Client: The target is the chemotaxis protein CheW from Pseudomonadota, with this sequence: MSSTQSQPAGEFLTFTLGDEHYGVDILKVQEIRGYDAVTRVPDAPEYIKGVINLRGTIVPVIDLRLKLRLEARYDTFTVMIVLNVEDRVVGIVVDGVSDVVPLAQEQIRPTPGFGAAVDTRFISGIGTIDERMLILLDIETLLDSADLIGTAEVEAAA

The starting minibinder is: ELDIDVRVRVDDDGVIRVTITIRSERGNRPLIVVRFDDDEEDDRREFEFALRDDDDDVIEVVVVIERKGGDITVRVYDDDDLVYEVRFNLQ

This is the structural model for those sequences.
């Protein structure tokens, strides 16, 4: 009897937005919590929900469902994923969190070069597991977007 | 009946990551991830989630993660009843 083994490229937190499944590198996840009311930020784009105070840190909150023009219902099952890369922090609101799955290097492919769609800015690649596809988030681009909004608001309030 | 899995990992930088998966047979599967970045002696985090059980009823689950020195304790409550407890010693 022989055994087959593949090395995972990483572990990914899977979640849903509408009918699609997404993934983010678990090493970038600081915590997952139930959604709570945010402090609205005037004049921000609608997908920038506002900010929360997370144990003394002001964290901008992005609702990608609004960016994707999906219905953004907030109920007892709505969750927020707090992402952290080198002390840059953003919360993203999602429809639900599913699992943590390993992906091998061979299961990750680059994003196809479809033009015109603004949504591809936040996508770093496509993961495949079994017969399902995961849209992998570009965490750096998400953080850059939140930093621009958060920096402007924090500087003005100070 | 809840199926609970707790994983504790220490990264190369000494960051402690606790991952808790809570499953019911039919409902949503809340996942909790918590980082402890430094050598804080005492820390307590509490998370509350709604789940759908096998009868599609909504139940309230509370997860308490407590760090005392080198120990991590995870407790899970279903409507105030302790239904799961595990302790890890991290040296």
């Amino acid at each position: 009897m022989s055994s087959t083994q593949s090395q995972p490229a990483g572990e990914f937190l899977t979640f849903t937005l509408g009918d699609e499944h997404y993934g983010v590198d678990i090493l970038k996840v600081q915590e997952i919590r139930g959604y709570d009311a945010v402090t609205r930020v005037p004049d921000a784009p609608e997908y920038i929900k506002g900010v929360i105070n997370l144990r003394g840190t002001i964290v901008p909150v992005i609702d990608l469902r609004l960016k994707l023009r999906l219905e953004a219902r907030y109920d007892t099952f709505t969750v927020m994923i707090v992402l952290n890369v080198e002390d840059r922090v953003v919360g993203i609101v999602v429809d639900g969190v599913s699992d943590v799955v390993p992906l091998a290097q061979e299961q990750i492919r680059p994003t196809p070069g479809f033009g015109a769609a603004v949504d591809t800015r936040f996508i770093s690649g496509i993961g495949t597991i079994d017969e399902r596809m995961l849209i992998l988030l570009d965490i750096e681009t998400l953080l850059d977007s939140a930093d621009l909004i958060g920096t402007a608001e924090v500087e003005a309030a100070a | 009946e809840l199926d609970i899995d707790v994983r504790v990992r220490v990264d190369d930088d000494g960051v402690i990551r606790v991952t808790i998966t809570i499953r019911s047979e039919r409902g949503n599967r809340p996942l909790i991830v918590v980082r402890f970045d430094d050598d804080e002696e005492d820390d307590r985090r509490e998370f509350e989630f709604a789940l759908r059980d096998d009868d599609d009823d909504v139940i309230e689950v509370v997860v308490v993660i407590e760090r005392k020195g080198g120990d991590i304790t995870v407790r899970v409550y279903d409507d105030d009843d302790l239904v799961y407890e595990v302790r890890f010693n991290l040296q």

Consultant: All the structures and binding outcomes here come from computation, and none is measured.

Client: The binder's Asp11 just grazes the target's Leu27. What happens to predicted affinity when D11E is introduced?

Consultant: Predicted affinity falls, and the model cannot place the binder reliably. Glutamate keeps the charge and adds one carbon, and so faint a contact does not explain the loss.

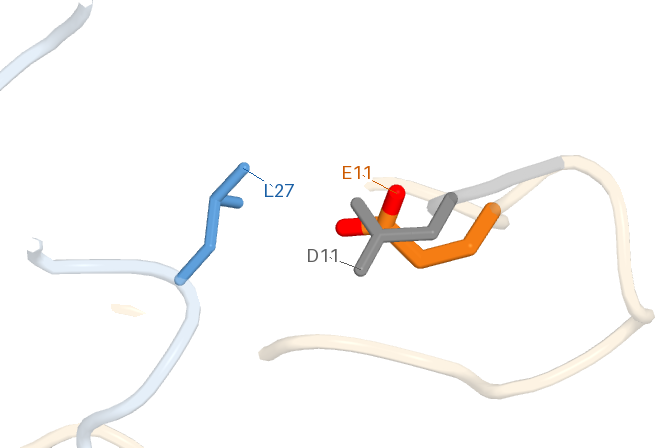
D11E beside the target's Leu27, with the old side chain gray, the new one orange and target residues blue. The close-ups each come from a single predicted structure, whose polar contacts are dashed; the description keeps to bonds found in a majority of the models.

Client: Does D11R/A50V show enhanced affinity over the parent sequence? Besides Asp11, it replaces the binder's Ala50, which rests against the target's Thr76 and Phe77.

Consultant: No, predicted affinity is diminished, with no dependable binding arrangement. Branched valine may crowd that target loop, but the new positive charge at position 11 could also be responsible.

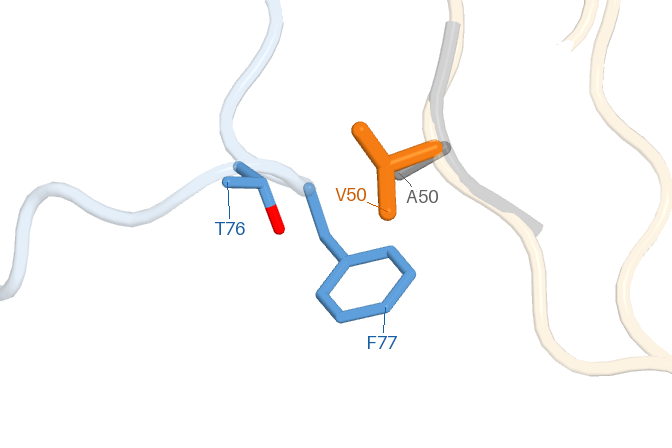
A50V near the target's Thr76 and Phe77, with the variant overlaid on the earlier design's pose.

Client: Val58, in the binder's fifth strand, brushes the target's Phe77. Is V58P predicted to be an improvement?

Consultant: No, a predicted step backward, and the docking is uncertain. Proline lacks the backbone NH used in strand pairing, so it may disturb the binder's own sheet.

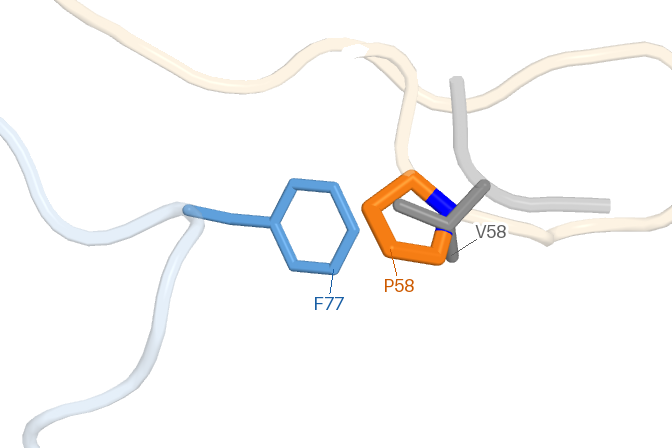
V58P beside the target's Phe77.

Client: The binder's Arg17 hydrogen-bonds to the backbone of the target's Ile26, Leu27 and Val29. Its Leu31 nestles against the target's Leu13, Ile32, Val97 and Val100, its Arg45 lies near the target's like-charged Arg55, and its Phe47 leans on the target's Arg33. What does R17S/L31V/R45Y/F47L do to affinity?

Consultant: Computed affinity falls, and no clear complex emerges. Serine probably cannot reach that backbone, and valine may underfill the hydrophobic patch, but no single swap can be blamed.

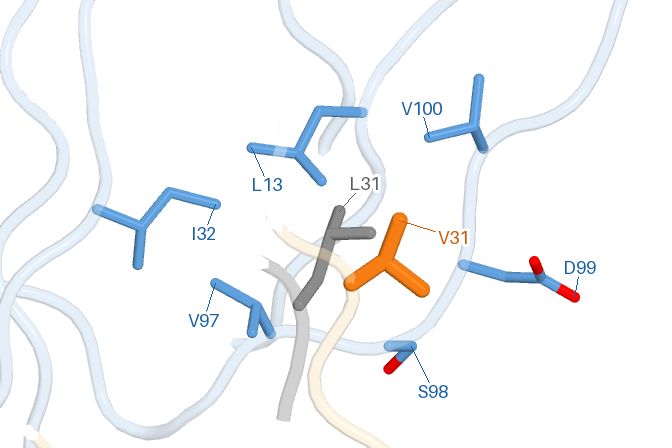
L31V among the target's Leu13, Ile32, Val97, Asp99 and Val100.

Client: Val34, in the binder's third strand, lightly touches the target's Gln30. Does V34E show enhanced affinity?

Consultant: No, modelled affinity is diminished, and the binder's placement is unresolved. Glutamate suits a strand less well than valine and might be repelled by the target's nearby Glu31.

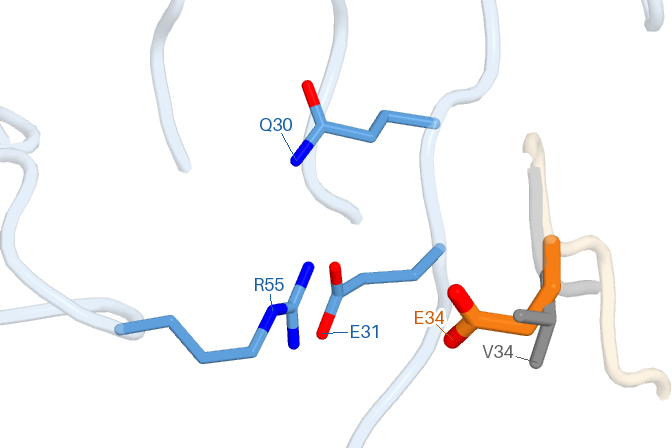
V34E near the target's Gln30, Glu31 and Arg55.

Client: Is N28Y/V34H predicted to improve on the parent sequence? It changes Val34 again, along with the binder's Asn28, which lies against the target's Phe77.

Consultant: No, it is predicted to be a step backward, without a trustworthy pose. Both replacements of Val34 so far remove a branched, strand-favoring residue, which may matter more than charge, though the bulky tyrosine could contribute here.

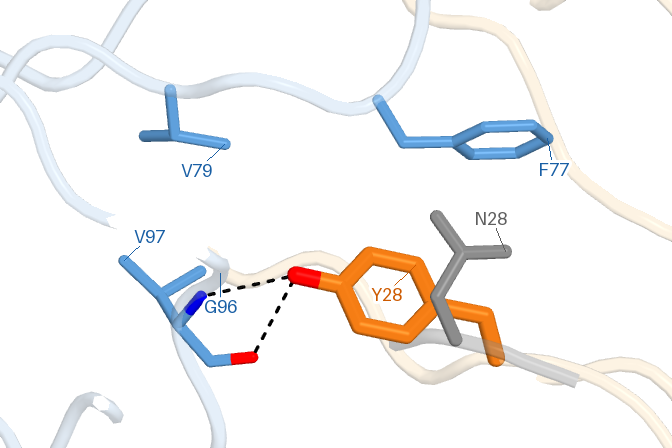
N28Y near the target's Phe77, Val79 and Val97.

Client: The binder's Arg45 sits near the target's Arg55, and its Phe49 lies on the target's Arg33. What happens to affinity with R45G/F49V?

Consultant: It is expected to fall, and the binding geometry is uncertain. Any relief of repulsion may be outweighed by flexible glycine loosening the fourth strand, or by the loss of the aromatic ring.

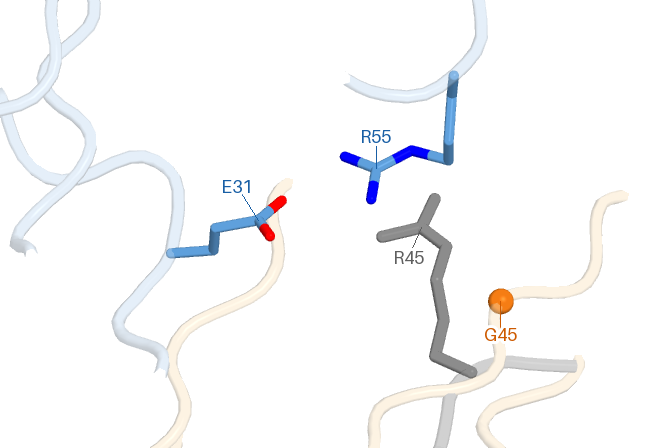
R45G near the target's Glu31 and Arg55.

Client: Does R17H/R29L/F49Y/V58I show enhanced affinity? The binder's Arg29 forms a salt bridge with the target's Asp99, while Arg17, Phe49 and Val58 have the contacts already described.

Consultant: No, predicted affinity is diminished, and the model settles on no arrangement. Leucine cannot form the salt bridge and histidine has less reach than arginine, so lost polar contacts are a plausible cause.

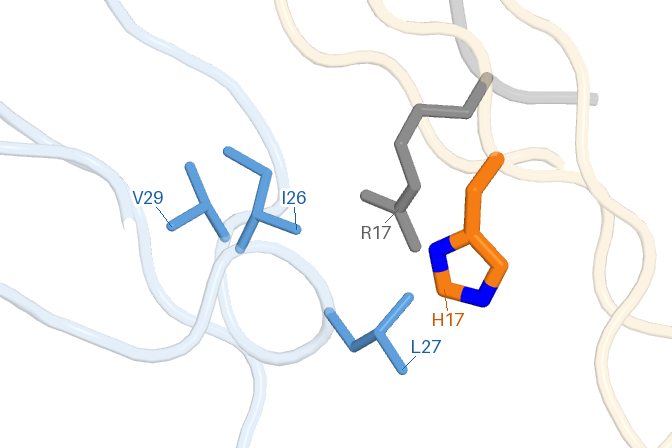
R17H beside the target's Ile26, Leu27 and Val29.

Client: Is F47I predicted to be an improvement? The binder's Phe47, in the fourth strand, rests on the target's Arg33.

Consultant: Yes, a predicted improvement, and this design becomes the parent sequence. Ile47 still lies against the target's Arg33, so a new partner does not explain the gain. Isoleucine favors strands and may fit better along the arginine's nonpolar stem.

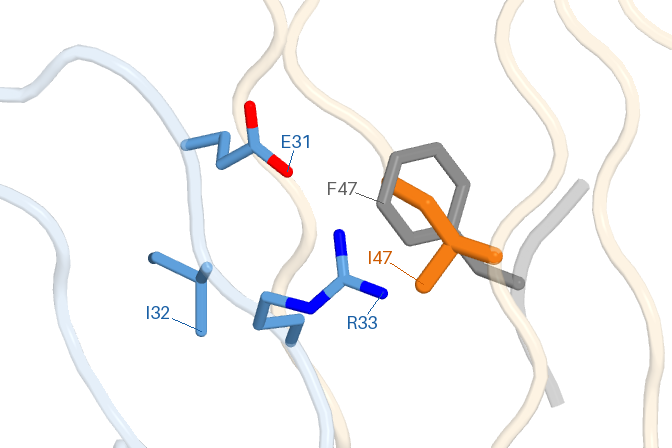
F47I beside the target's Glu31, Ile32 and Arg33.

Client: What happens with I47N/R52Y? It replaces that isoleucine and the binder's Arg52, which lies against the target's Phe77.

Consultant: Predicted affinity falls sharply, leaving no reliable complex. Asparagine is polar and a poor strand former, so it plausibly undoes what isoleucine offers, although the tyrosine may share the blame.

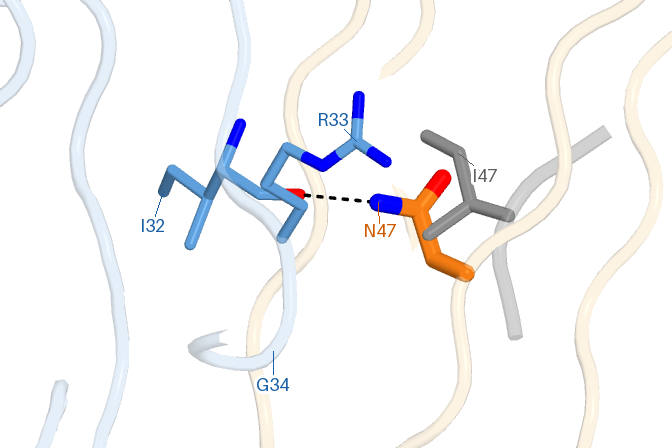
I47N near the target's Ile32, Arg33 and Gly34.

Client: The binder's Thr21 has no lasting target contact, its Arg29 now only skims the target's Val97, Ser98 and Asp99, and its Ile32 grazes the target's Ile32. Its Val33 sits against the target's Ile26, Val29 and Ile32, pairing backbones with the last. Does T21R/R29K/I32G/V33M show enhanced affinity?

Consultant: Yes, predicted affinity is greatly enhanced, making this the parent sequence. Arg21 forms a salt bridge with the target's Asp99, Lys29 makes no lasting contact, Gly32 still grazes the target, and Met33 keeps valine's partners and backbone bond.

Elsewhere, the binder's Ile47 gains contact with the target's Glu31 and its Glu48 pairs backbones with the target's Gly34, while its Leu31 loses contact with the target's Ile32. The salt bridge and extended strand pairing are likely contributors, but no swap is isolated.

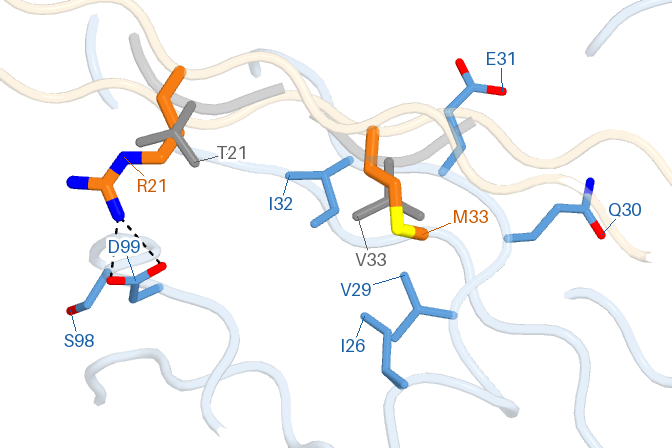
V33M and T21R with the target's Ile26, Val29, Ile32 and Asp99.

Client: Is R17K/V34P/R45S/E48R predicted to be an improvement? In this parent sequence, Arg17 rests on the target's Leu27, Val34 brushes its Gln30 and Glu31, Arg45 lies against its Arg55, and Glu48 pairs with its Gly34.

Consultant: No, a large predicted step backward, with no credible docking. Proline may distort the strand that pairs with the target, and lysine offers less hydrogen bonding than arginine, but the effects cannot be separated.

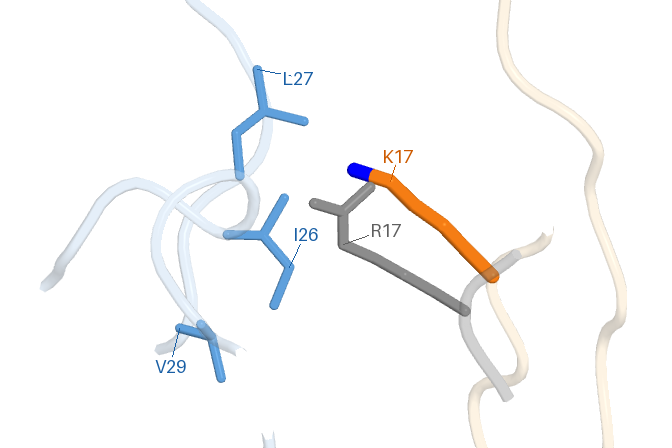
R17K near the target's Ile26, Leu27 and Val29, with the variant overlaid on the earlier design's pose.

Client: The binder's Arg35 hydrogen-bonds to the backbone of the target's Leu27, and both touches and pairs backbones with its Gln30. The binder's Leu51 grazes the target's Phe77. What does R35A/L51A do to affinity?

Consultant: Computed affinity rises, and both swaps enter the parent sequence. Ala35 keeps the Gln30 contacts but loses the bond to Leu27, and Ala51 still grazes Phe77. The binder's Arg17 regains a hydrogen bond to the target's Val29 backbone, perhaps because a neighboring arginine no longer crowds it. Either swap could account for the gain.

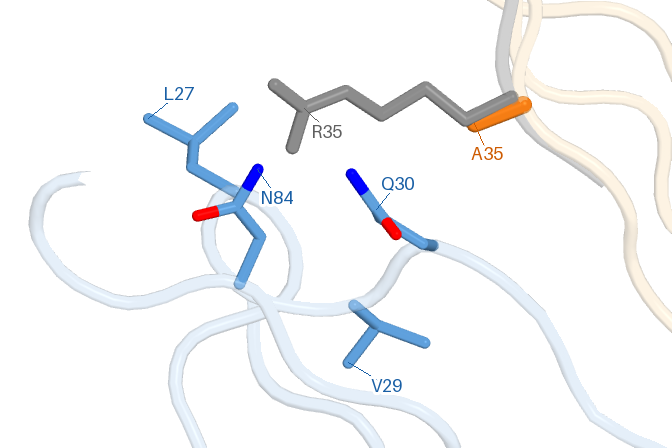
R35A near the target's Leu27, Val29 and Gln30.

Client: Does R9G/R21F/I47L/A51E show enhanced affinity? The binder's Arg9 now only brushes the target's Glu11, Arg21 bridges to its Asp99, Ile47 lies on its Glu31 and Arg33, and Ala51 skims its Phe77.

Consultant: No, predicted affinity is greatly diminished. Gly9 has no stable contact, and Phe21 trades the salt bridge for a faint touch on the target's Val100. Leu47 leaves Arg33 and only grazes Glu31, while Glu51 still skims Phe77. The losses at positions 21 and 47 are the likeliest causes.

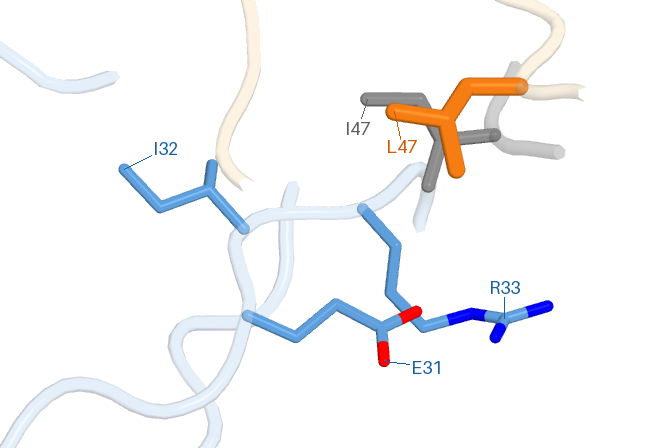
I47L beside the target's Glu31, Ile32 and Arg33.

Client: Pro30, in the binder's third strand, makes no lasting contact with the target. Is P30H predicted to be an improvement?

Consultant: Yes, a predicted improvement, and it is carried forward. His30 settles against the target's Phe77, and the binder's Leu31 gains contact with the target's Asp99. Ring-to-ring contact probably helps, and removing proline may also relax the strand.

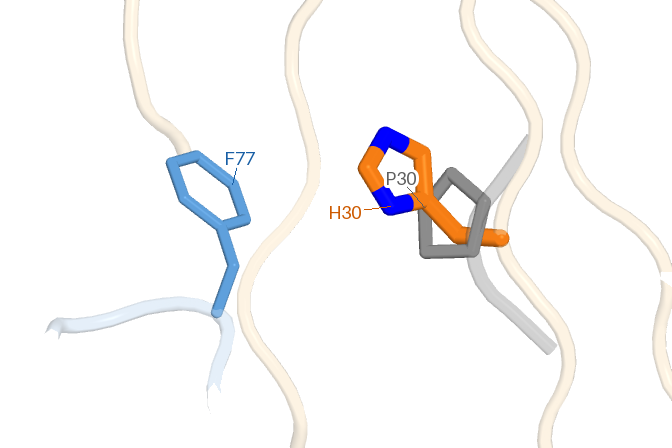
P30H beside the target's Phe77.

Client: Which design is best overall?

Consultant: That one, combining T21R/R29K/P30H/I32G/V33M/R35A/F47I/L51A. It is predicted to bind far better than the starting design, with a confidently modelled interface. Its sequence is: ELDIDVRVRVDDDGVIRVTIRIRSERGNKHLGMVAFDDDEEDDRREIEFAARDDDDDVIEVVVVIERKGGDITVRVYDDDDLVYEVRFNLQ

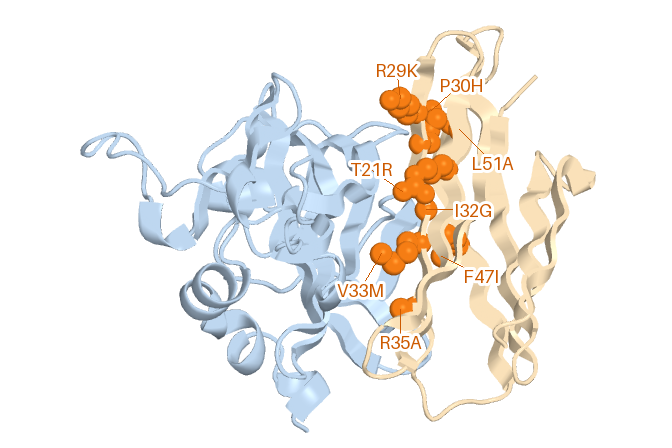
The final complex, with the target pale blue, the binder pale orange and side chains that differ from the start shown as orange spheres.

Client: What does this target want from a binder?

Consultant: The predictions favor strands that pair with the target's backbone, here through binder positions 35, 33 and 48 with the target's Gln30, Ile32 and Gly34. They favor nonpolar side chains alongside: Met33 against the target's Ile26, Val29 and Ile32, Leu31 against its Ile32 and Val97, and branched Ile47 across its Glu31 and Arg33. Position 35 can be small. The target's Phe77 is covered by the binder's His30, Ala50, Arg52 and Val58.

The best design also has arginines at binder positions 9 and 21 for the target's Glu11 and Asp99, and at 17 for the backbone around its Leu27.

The predictions disfavor proline at binder position 58 and glutamate at 11 or 34. Every design replacing Arg17 or Arg45 also fares worse, despite the like charge beside Arg45, as does every design with leucine or asparagine at 47. Those swaps always come with others, so these warnings are less certain.